Q: How does a nanobody get a grip on this high-potential iron-sulfur protein from Betaproteobacteria? The site is mostly loops beside a short stretch of helix, and it mixes greasy side chains, which favor burial, with lysines and polar groups, which need water or a partner.

The target sequence: MNNSRRTFLITSIGVASTIALSSRQAFADAPKVAESDPTAQALGYKEDATKVDKAKYPKYAAGQDCGNCSFYQGKPTDAYAPCPMFAGKQVASKGWCSAYNKKG

The starting nanobody: EVQLVESGGGVVQPGGSLRLSCAASGFTSNSYYDYWYRQAAGIERELIASIEDDGTTIYVDSVKGRFTISRDNSENTMYLQMNSLRAEDTGLYYCARARLPTDPSYRATMYWGQGTLVTVSS

The predicted pose of the binder on its target:
């Protein structure tokens, strides 16, 4: 069972530091990752996994996408879902990035 | 339980250097990717550097050549050496660790530190 309380309980120090973190408890309307975002560029994120630069990312293999990634916070049938690699922004189910880890 | 604790933040002049540390505790032997994120005021937290379990590093363009991520597994600590600091580097710096499961029935877990403030101002 995921106890997100521990991630969001950074409250042992000054009041200002906890406000920014606690506002992220609900991801239902989180923005989608843009491929131009610095994190997306650093991780090689593509909304369409078939567009991944295989020469730059040799770990990519056909069939890998966010929908079967252990970081994906949705069902594979959801078109988009939050991903912690992108601070809770939504990634496309058919996307991919270099932090990909196969879900069992 | 598992924890990540950042230290080394502070006030520094432009052109200066800081070394951030992230002490990890409670993690068992597993594969993990380690990260530094930065959050400036009014902006979402964004990745600035990563180091994978095999030592491969990735940096965003704005810090390449100035920042170096490293990890000392014997001390269970990761570092961010920040050189040639600029006002735009001001923000709250978080370390993060993704524990990659060996059992395919488990999901990868992302752990976060509390953040350490870096202020670059003259």
């Amino acid at each position: 069972m995921n106890n997100s309380r521990r991630t969001f309980l950074i409250t042992s120090i000054g009041v200002a530091s906890t406000i920014a973190l606690s506002s992220r408890q609900a991801f239902a309307d989180a923005p989608k990752v843009a491929e131009s975002d610095p994190t997306a560029q650093a991780l090689g994120y593509k909304e369409d996994a078939t567009k991944v630069d295989k020469a730059k990312y040799p770990k990519y293999a056909a069939g890998q996408d966010c929908g079967n990634c252990s970081f994906y916070q949705g069902k594979p049938t959801d078109a988009y879902a939050p991903c912690p690699m992108f601070a809770g922004k939504q990634v496309a189910s058919k996307g991919w990035c270099s932090a990909y880890n196969k879900k069992g | 339980e598992v924890q990540l604790v950042e230290s080394g933040g502070g006030v520094v002049q432009p052109g200066g250097s800081l070394r951030l540390s992230c002490a990890a505790s409670g993690f068992t032997s597993n594969s993990y990717y380690d990260y530094w994120y930065r959050q400036a005021a009014g902006i979402e937290r964004e990745l600035i550097a990563s180091i994978e379990d095999d030592g491969t590093t990735i940096y965003v363009d704005s810090v390449k050549g100035r920042f170096t991520i490293s990890r000392d597994n014997s001390e269970n600590t990761m570092y961010l050496q920040m050189n040639s600091l600029r006002a735009e580097d001001t923000g709250l710096y978080y370390c993060a660790r993704a524990r990659l499961p060996t059992d395919p029935s488990y999901r990868a877990t992302m752990y976060w530190g509390q953040g350490t403030l870096v202020t670059v101002s003259s």

A: In principle, by covering the greasy groups without stranding the polar ones. None of these binders has been made or assayed, so structures and outcomes alike are computed. Numbering runs sequentially along each chain, not by an antibody scheme, and residues are the binder's unless marked as the target's.

Q: Ala98 in CDR3 rests against target Phe71. Can the p.Ala98Ile variant out-bind the starting design?

A: No, it is predicted to fall short. No reliable bound arrangement emerges, so the reason is an inference: the space beside that ring may be too tight for isoleucine.

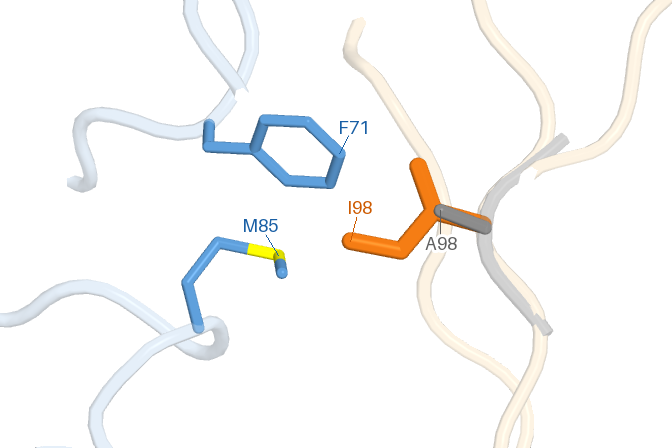
The p.Ala98Ile variant is laid onto the earlier pose, with the old side chain gray, the new one orange, and target Phe71 and Met85 blue. Dashes in these pictures mark polar contacts in a single prediction; the text follows the consensus of the predictions, so the two can differ.

Q: Ser105 in CDR3 has no consistent contact with the target. How would you characterise p.Ser105Gly?

A: Improved binding is predicted, and the change is kept. Gly105 only grazes target Lys103, so the benefit may come from backbone shapes that glycine adopts more easily.

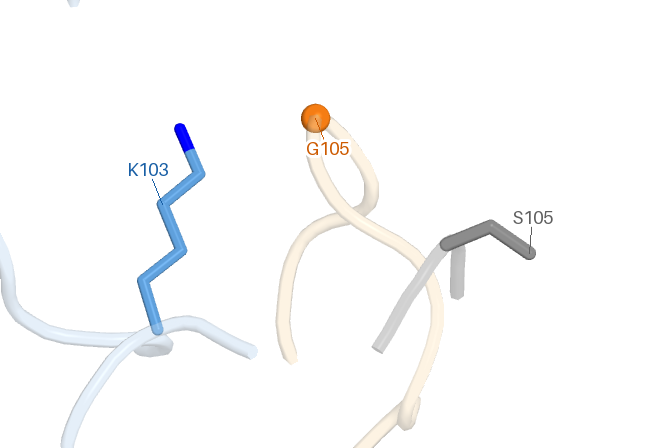
The p.Ser105Gly change appears by target Lys103, with the old binder laid onto the new pose.

Q: In CDR3, Leu100 lies against target Phe71 and Asn101, and Asp103 brushes target Gly104. Ala108 contacts target Ser70 and Phe71, sharing a backbone hydrogen bond with the serine. True or false: combining p.Leu100Asn, p.Asp103Gln and p.Ala108Ser would cost some binding.

A: True, and the predicted loss is large. The variant cannot be placed with confidence. Making two nonpolar neighbors of target Phe71 polar could be responsible, but no single change can be blamed.

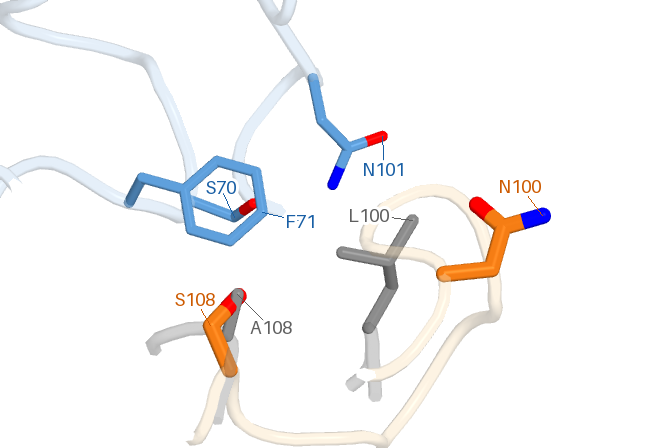
The p.Ala108Ser and p.Leu100Asn changes appear with target Ser70, Phe71 and Asn101.

Q: Ile58 in CDR2 meets target Ala42 and Leu43, while Ala98 touches target Phe71 and Asp103 skims target Gly104. Are p.Ile58Tyr, p.Ala98Tyr and p.Asp103Arg together positive, negative or null for affinity?

A: Strongly negative, the prediction says. The new contacts are uncertain, though two added rings may crowd places that smaller side chains fit.

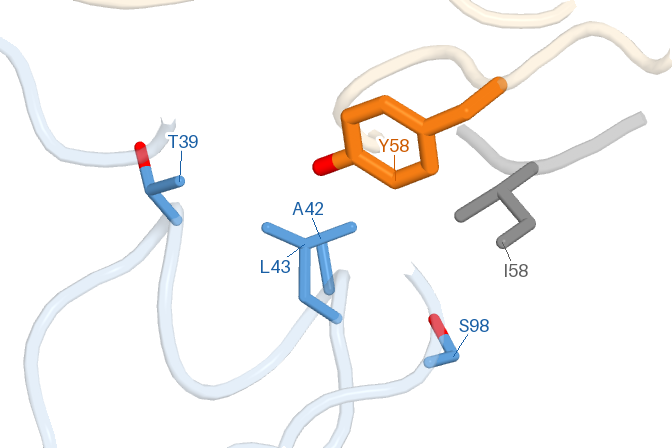
The p.Ile58Tyr change appears with target Thr39, Ala42, Leu43 and Ser98.

Q: Would p.Leu100Val, shortening the leucine beside target Phe71 and Asn101, be a step backward?

A: No, in the predictions it is more like standing still, so leucine stays. Valine keeps only the contact with target Asn101, to which Tyr33 in CDR1 gains a hydrogen bond. That may offset the lost packing.

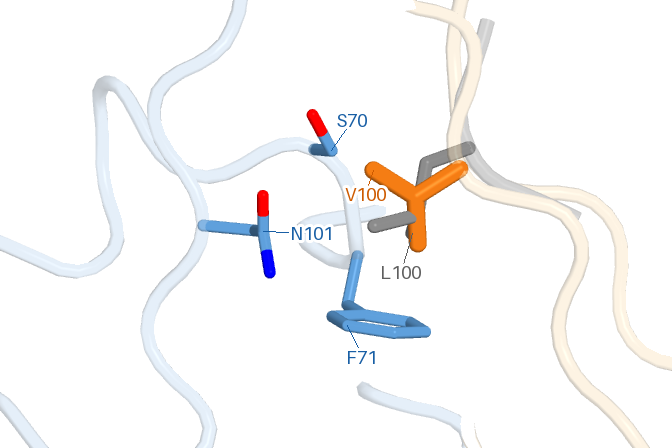
The p.Leu100Val change is shown with target Ser70, Phe71 and Asn101.

Q: Tyr106 in CDR3 just reaches target Lys103. Would p.Tyr106Trp make the binder better?

A: Probably not; predicted binding looks unchanged, and the change is dropped. The binder shifts and tryptophan finds no lasting contact, suggesting that the larger ring adds nothing useful.

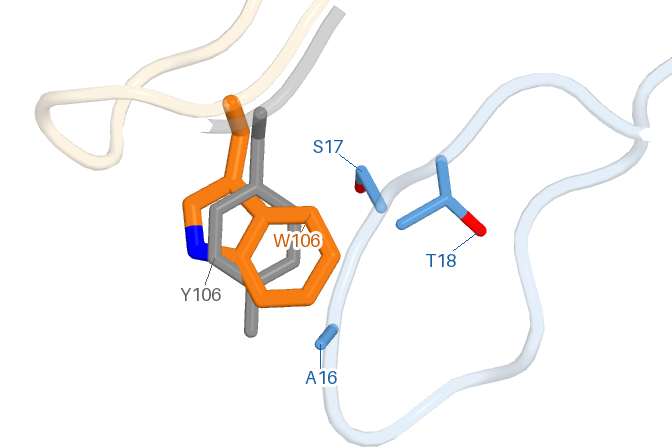
The p.Tyr106Trp change appears with target Ala16, Ser17 and Thr18, with the old binder laid onto the new pose.

Q: Can p.Leu100Trp, enlarging the residue against target Phe71 and Asn101, out-bind the best design so far?

A: No, its computed binding falls short. The binder sits differently, with tryptophan against target Gln73, Pro82 and Pro84. The ring probably cannot fit where leucine does.

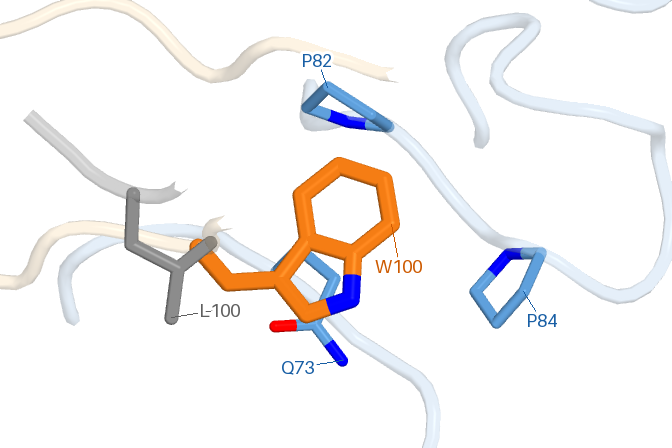
The p.Leu100Trp change appears with target Gln73, Pro82 and Pro84, with the old binder laid onto the new pose.

Q: Glu52 in CDR2 lightly touches target Lys59 and Ser98, Thr102 in CDR3 has no regular partner, and Ala108 nestles against target Ser70 and Phe71. What is the outcome of p.Glu52Asp, p.Thr102Tyr and p.Ala108Ser together?

A: Severely impaired binding is predicted, with no dependable placement. A shorter acid may reach the lysine less well, and serine may disturb a close fit, but the effects cannot be separated.

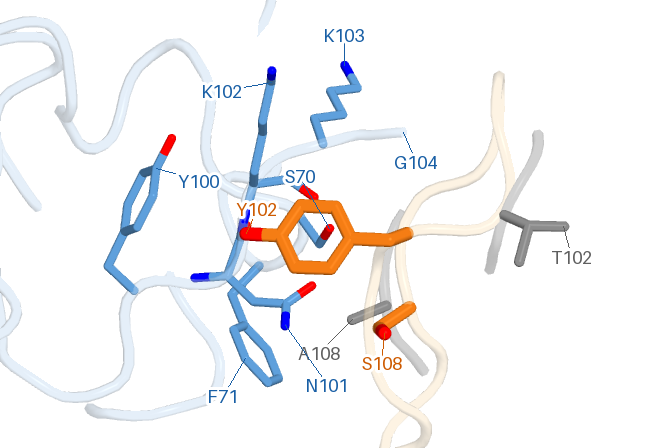
The p.Ala108Ser and p.Thr102Tyr changes are laid onto the earlier pose, near target Ser70, Phe71 and Tyr100 through Gly104.

Q: True or false: p.Glu52Thr alone, removing the acid near target Lys59 and Ser98, would cost some binding.

A: True, much of the predicted binding is lost. No trustworthy complex emerges. Glutamate's reach and negative charge near the lysine plausibly matter more than its light contacts suggest.

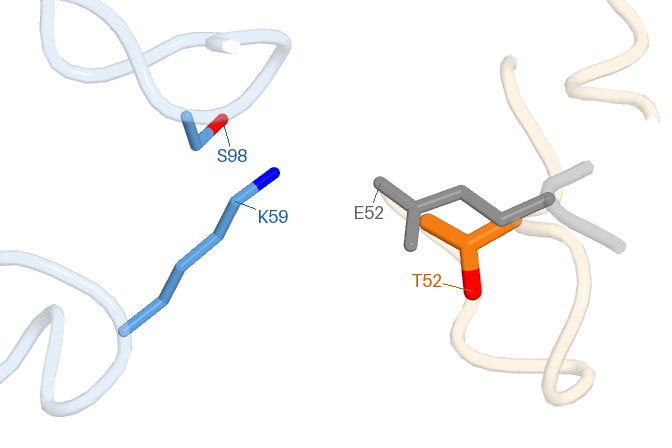
The p.Glu52Thr change is shown with target Lys59 and Ser98.

Q: Tyr35 in CDR1 leans on target Met85, Ile58 covers target Ala42 and Leu43, and Tyr106 grazes target Lys103. How do p.Tyr35Phe, p.Ile58Val and p.Tyr106Val together rate for affinity?

A: Positive, most likely, by a large predicted margin, and all three carry forward. Phe35 and Val58 keep the same partners, while Val106 brushes target Ser70 and Lys103. Elsewhere, Glu52 gains a salt bridge with target Lys59, and Tyr33 settles against target Phe71 and Ala99. In the framework, Tyr37 loses its hydrogen bond to the backbone of target Met85, and Leu47 loses contact with target Leu43. Smaller side chains may let the whole face seat better, though no one change can take the credit.

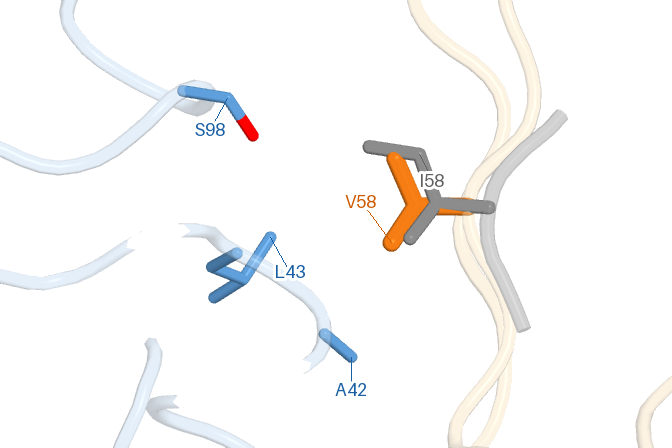
The p.Ile58Val change appears with target Ala42, Leu43 and Ser98.

Q: Asp103 makes only glancing contact with target Gly104. Would p.Asp103Arg be a step backward?

A: No, modelled binding stands still, and aspartate stays. Arginine makes the same faint contact, while framework Val60 parts from target Ala42. Charge seems to matter little here.

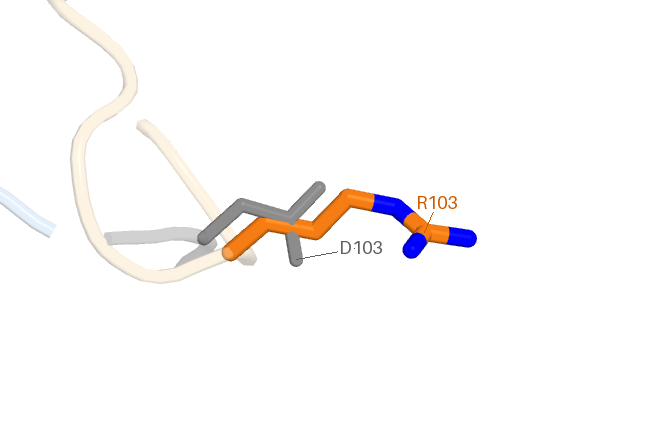
The p.Asp103Arg change is shown with no target residue close enough to draw.

Q: Tyr33 touches target Phe71 and Ala99, Glu52 pairs with target Lys59, and Ala98 meets target Phe71. Would p.Tyr33Ile, p.Glu52Trp and p.Ala98Phe together make the binder better?

A: Probably not; the prediction looks far worse and leaves the pose unresolved. Removing the salt bridge and crowding target Phe71 are both plausible causes, consistent with the single changes at positions 52 and 98.

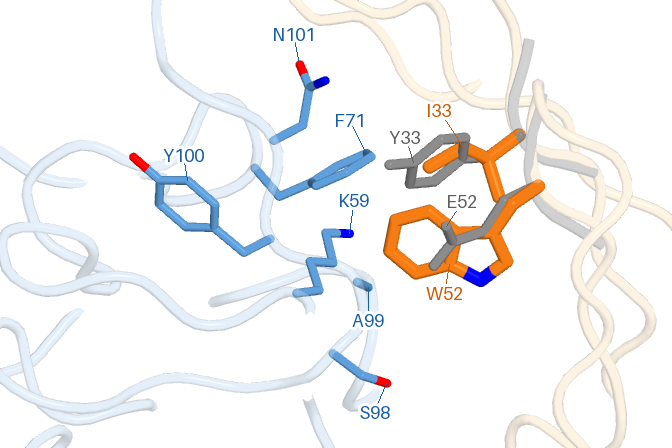
The p.Glu52Trp and p.Tyr33Ile changes are laid onto the earlier pose, near target Lys59, Phe71 and Ser98 through Asn101.

Q: Can p.Tyr33Asn, replacing the ring against target Phe71 and Ala99, out-bind the best design so far?

A: Yes, it is predicted to, and it is kept. Asn33 scarcely reaches target Phe71, and Val60 loses its contact with target Ala42. The contacts do not explain the gain.

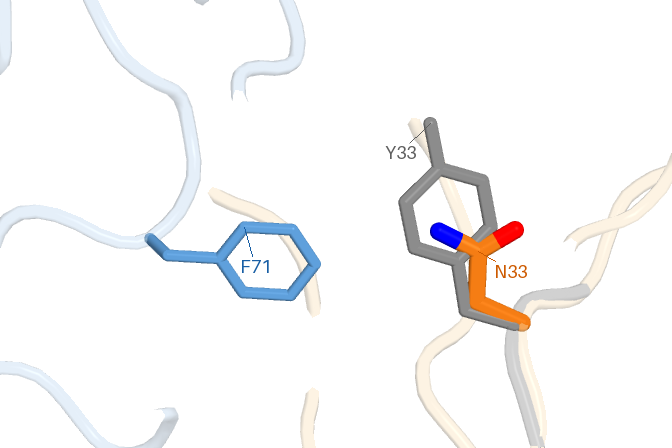
The p.Tyr33Asn change appears by target Phe71, with the old binder laid onto the new pose.

Q: Gly105 now shares a backbone hydrogen bond with target Lys103. How would you characterise p.Gly105Leu?

A: Greatly impaired binding is expected. Leucine holds no stable contact, and Met110 in CDR3 comes away from target Phe71. Since glycine also beats serine, the loop probably needs a bend or close approach that a side chain hinders.

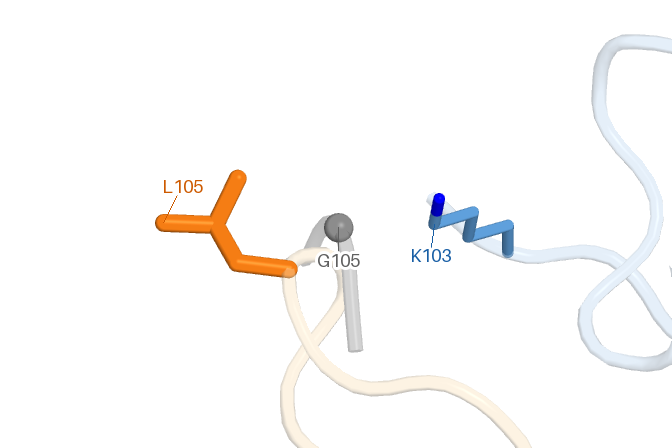
The p.Gly105Leu change is shown with target Lys103.

Q: In CDR3, Leu100 now only skims target Phe71 and Asn101, Pro101 rests on target Ser70, and Val106 brushes target Ser70 and Lys103. True or false: combining p.Leu100Ile, p.Pro101Val and p.Val106Ala would cost some binding.

A: True, the computed loss is large. Ile100 presses on target Asn101, Val101 has no consistent partner, and Ala106 grazes target Ser70 and Gly104. Met110 leaves target Phe71, although Tyr37 and Leu47 regain their contacts with target Met85 and Leu43. Losing proline's stiffness may loosen the loop, but that change is not isolated.

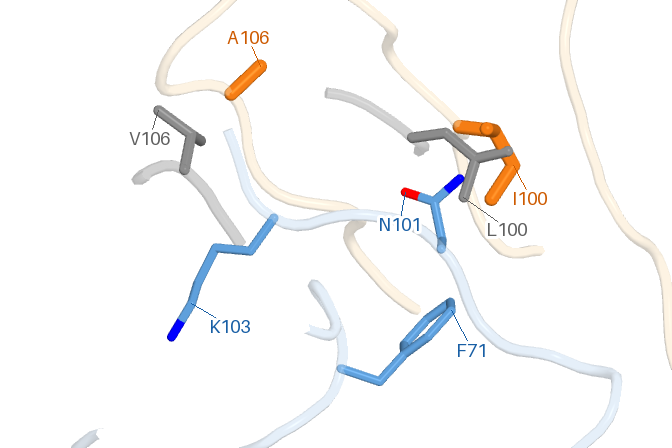
The p.Leu100Ile and p.Val106Ala changes appear with target Phe71, Asn101 and Lys103.

Q: Arg107 in CDR3 hydrogen-bonds to the backbone of target Tyr72 and Gly74 and lies along target Gln73, near the like charge of target Lys103. How does p.Arg107Glu rate for affinity?

A: Null, most likely, on the predictions, so arginine stays. Glutamate only brushes those four residues and target Ser70. Relief from charge repulsion may balance the lost hydrogen bonds.

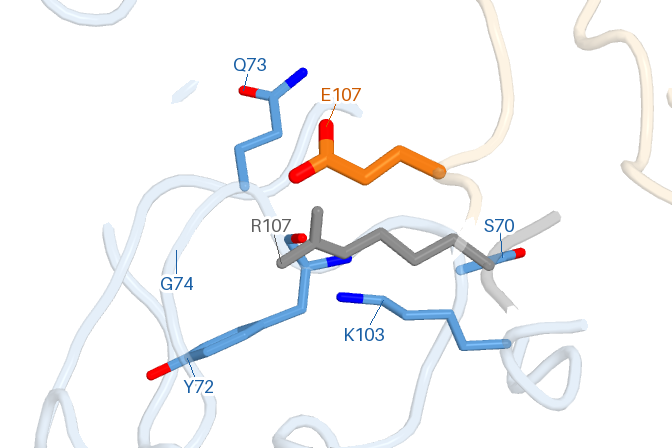
The p.Arg107Glu change appears with target Ser70, Tyr72, Gln73, Gly74 and Lys103.

Q: Would p.Leu100Ile alone, at that light contact with target Phe71 and Asn101, be a step backward?

A: Yes, predicted binding worsens. Isoleucine sits more firmly against both, and Leu47 regains target Leu43, but Pro101 leaves target Ser70. Its shape may displace the neighboring proline. Branching near the backbone is not a sufficient explanation, since valine ties in an earlier design.

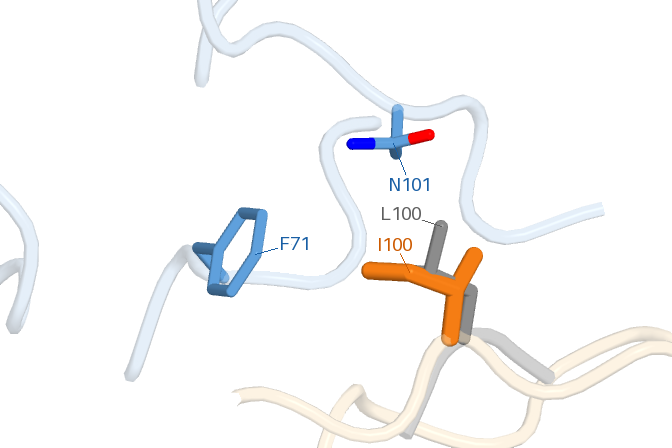
The p.Leu100Ile change is shown with target Phe71 and Asn101.

Q: The binder's Tyr59 in CDR2 just reaches target Ala42. Would p.Tyr59Ile make the binder better?

A: Probably not; it looks worse in the predictions. Isoleucine keeps the faint contact, while Tyr37, Leu47 and Val60 regain target Met85, Leu43 and Ala42, respectively. Those contacts leave the loss unexplained.

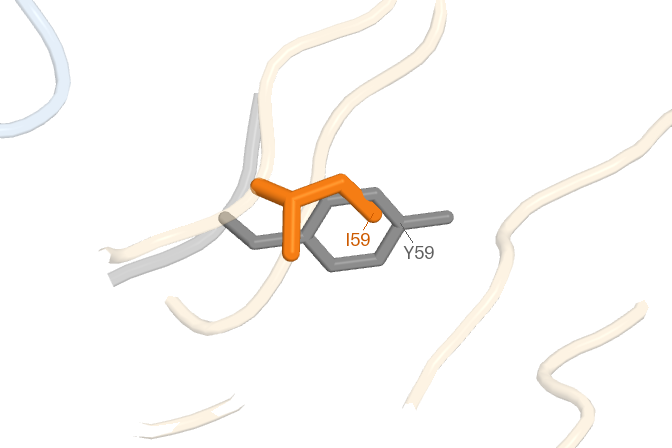
The p.Tyr59Ile change is shown with no target residue near enough to draw.

Q: Which design ranks highest overall?

A: The one carrying p.Tyr33Asn, p.Tyr35Phe, p.Ile58Val, p.Ser105Gly and p.Tyr106Val. It is predicted to bind far better than the start, with a confidently modelled interface.

Its sequence: EVQLVESGGGVVQPGGSLRLSCAASGFTSNSYNDFWYRQAAGIERELIASIEDDGTTVYVDSVKGRFTISRDNSENTMYLQMNSLRAEDTGLYYCARARLPTDPGVRATMYWGQGTLVTVSS

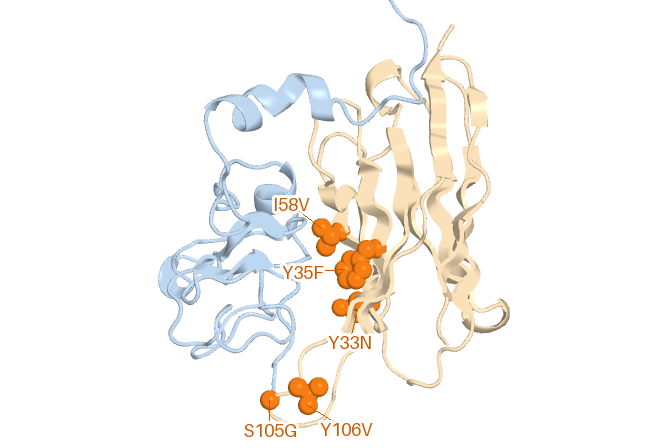
The whole final complex shows the target in pale blue and the binder in pale orange, with side chains that differ from the start as orange spheres.

Q: What does this target want from a binder?

A: The predictions favor closely fitted nonpolar cover. Ala98, Ala108 and Met110 surround target Phe71, while Phe35 and Met110 cover target Met85. On the target's helix, Val58 meets Ala42 and Leu43, and the binder's Leu47 and Val60 meet target Thr39.

They also favor a long acid at position 52, facing target Lys59, and glycine at 105, whose backbone bonds to that of target Lys103. Further hydrogen bonds involving backbone link Ala108 to target Ser70, Tyr37 to target Pro84, and Leu47 to target Thr39. Asparagine is preferred to tyrosine at 33, and leucine suits 100, next to Pro101 on target Ser70. Positions 103 and 107 each tolerate a charge reversal.

The predictions argue against bulk at 98, a side chain at 105, tryptophan or isoleucine at 100, isoleucine at 59, and removing Glu52. Extra contacts alone do not reliably improve predicted binding at this site.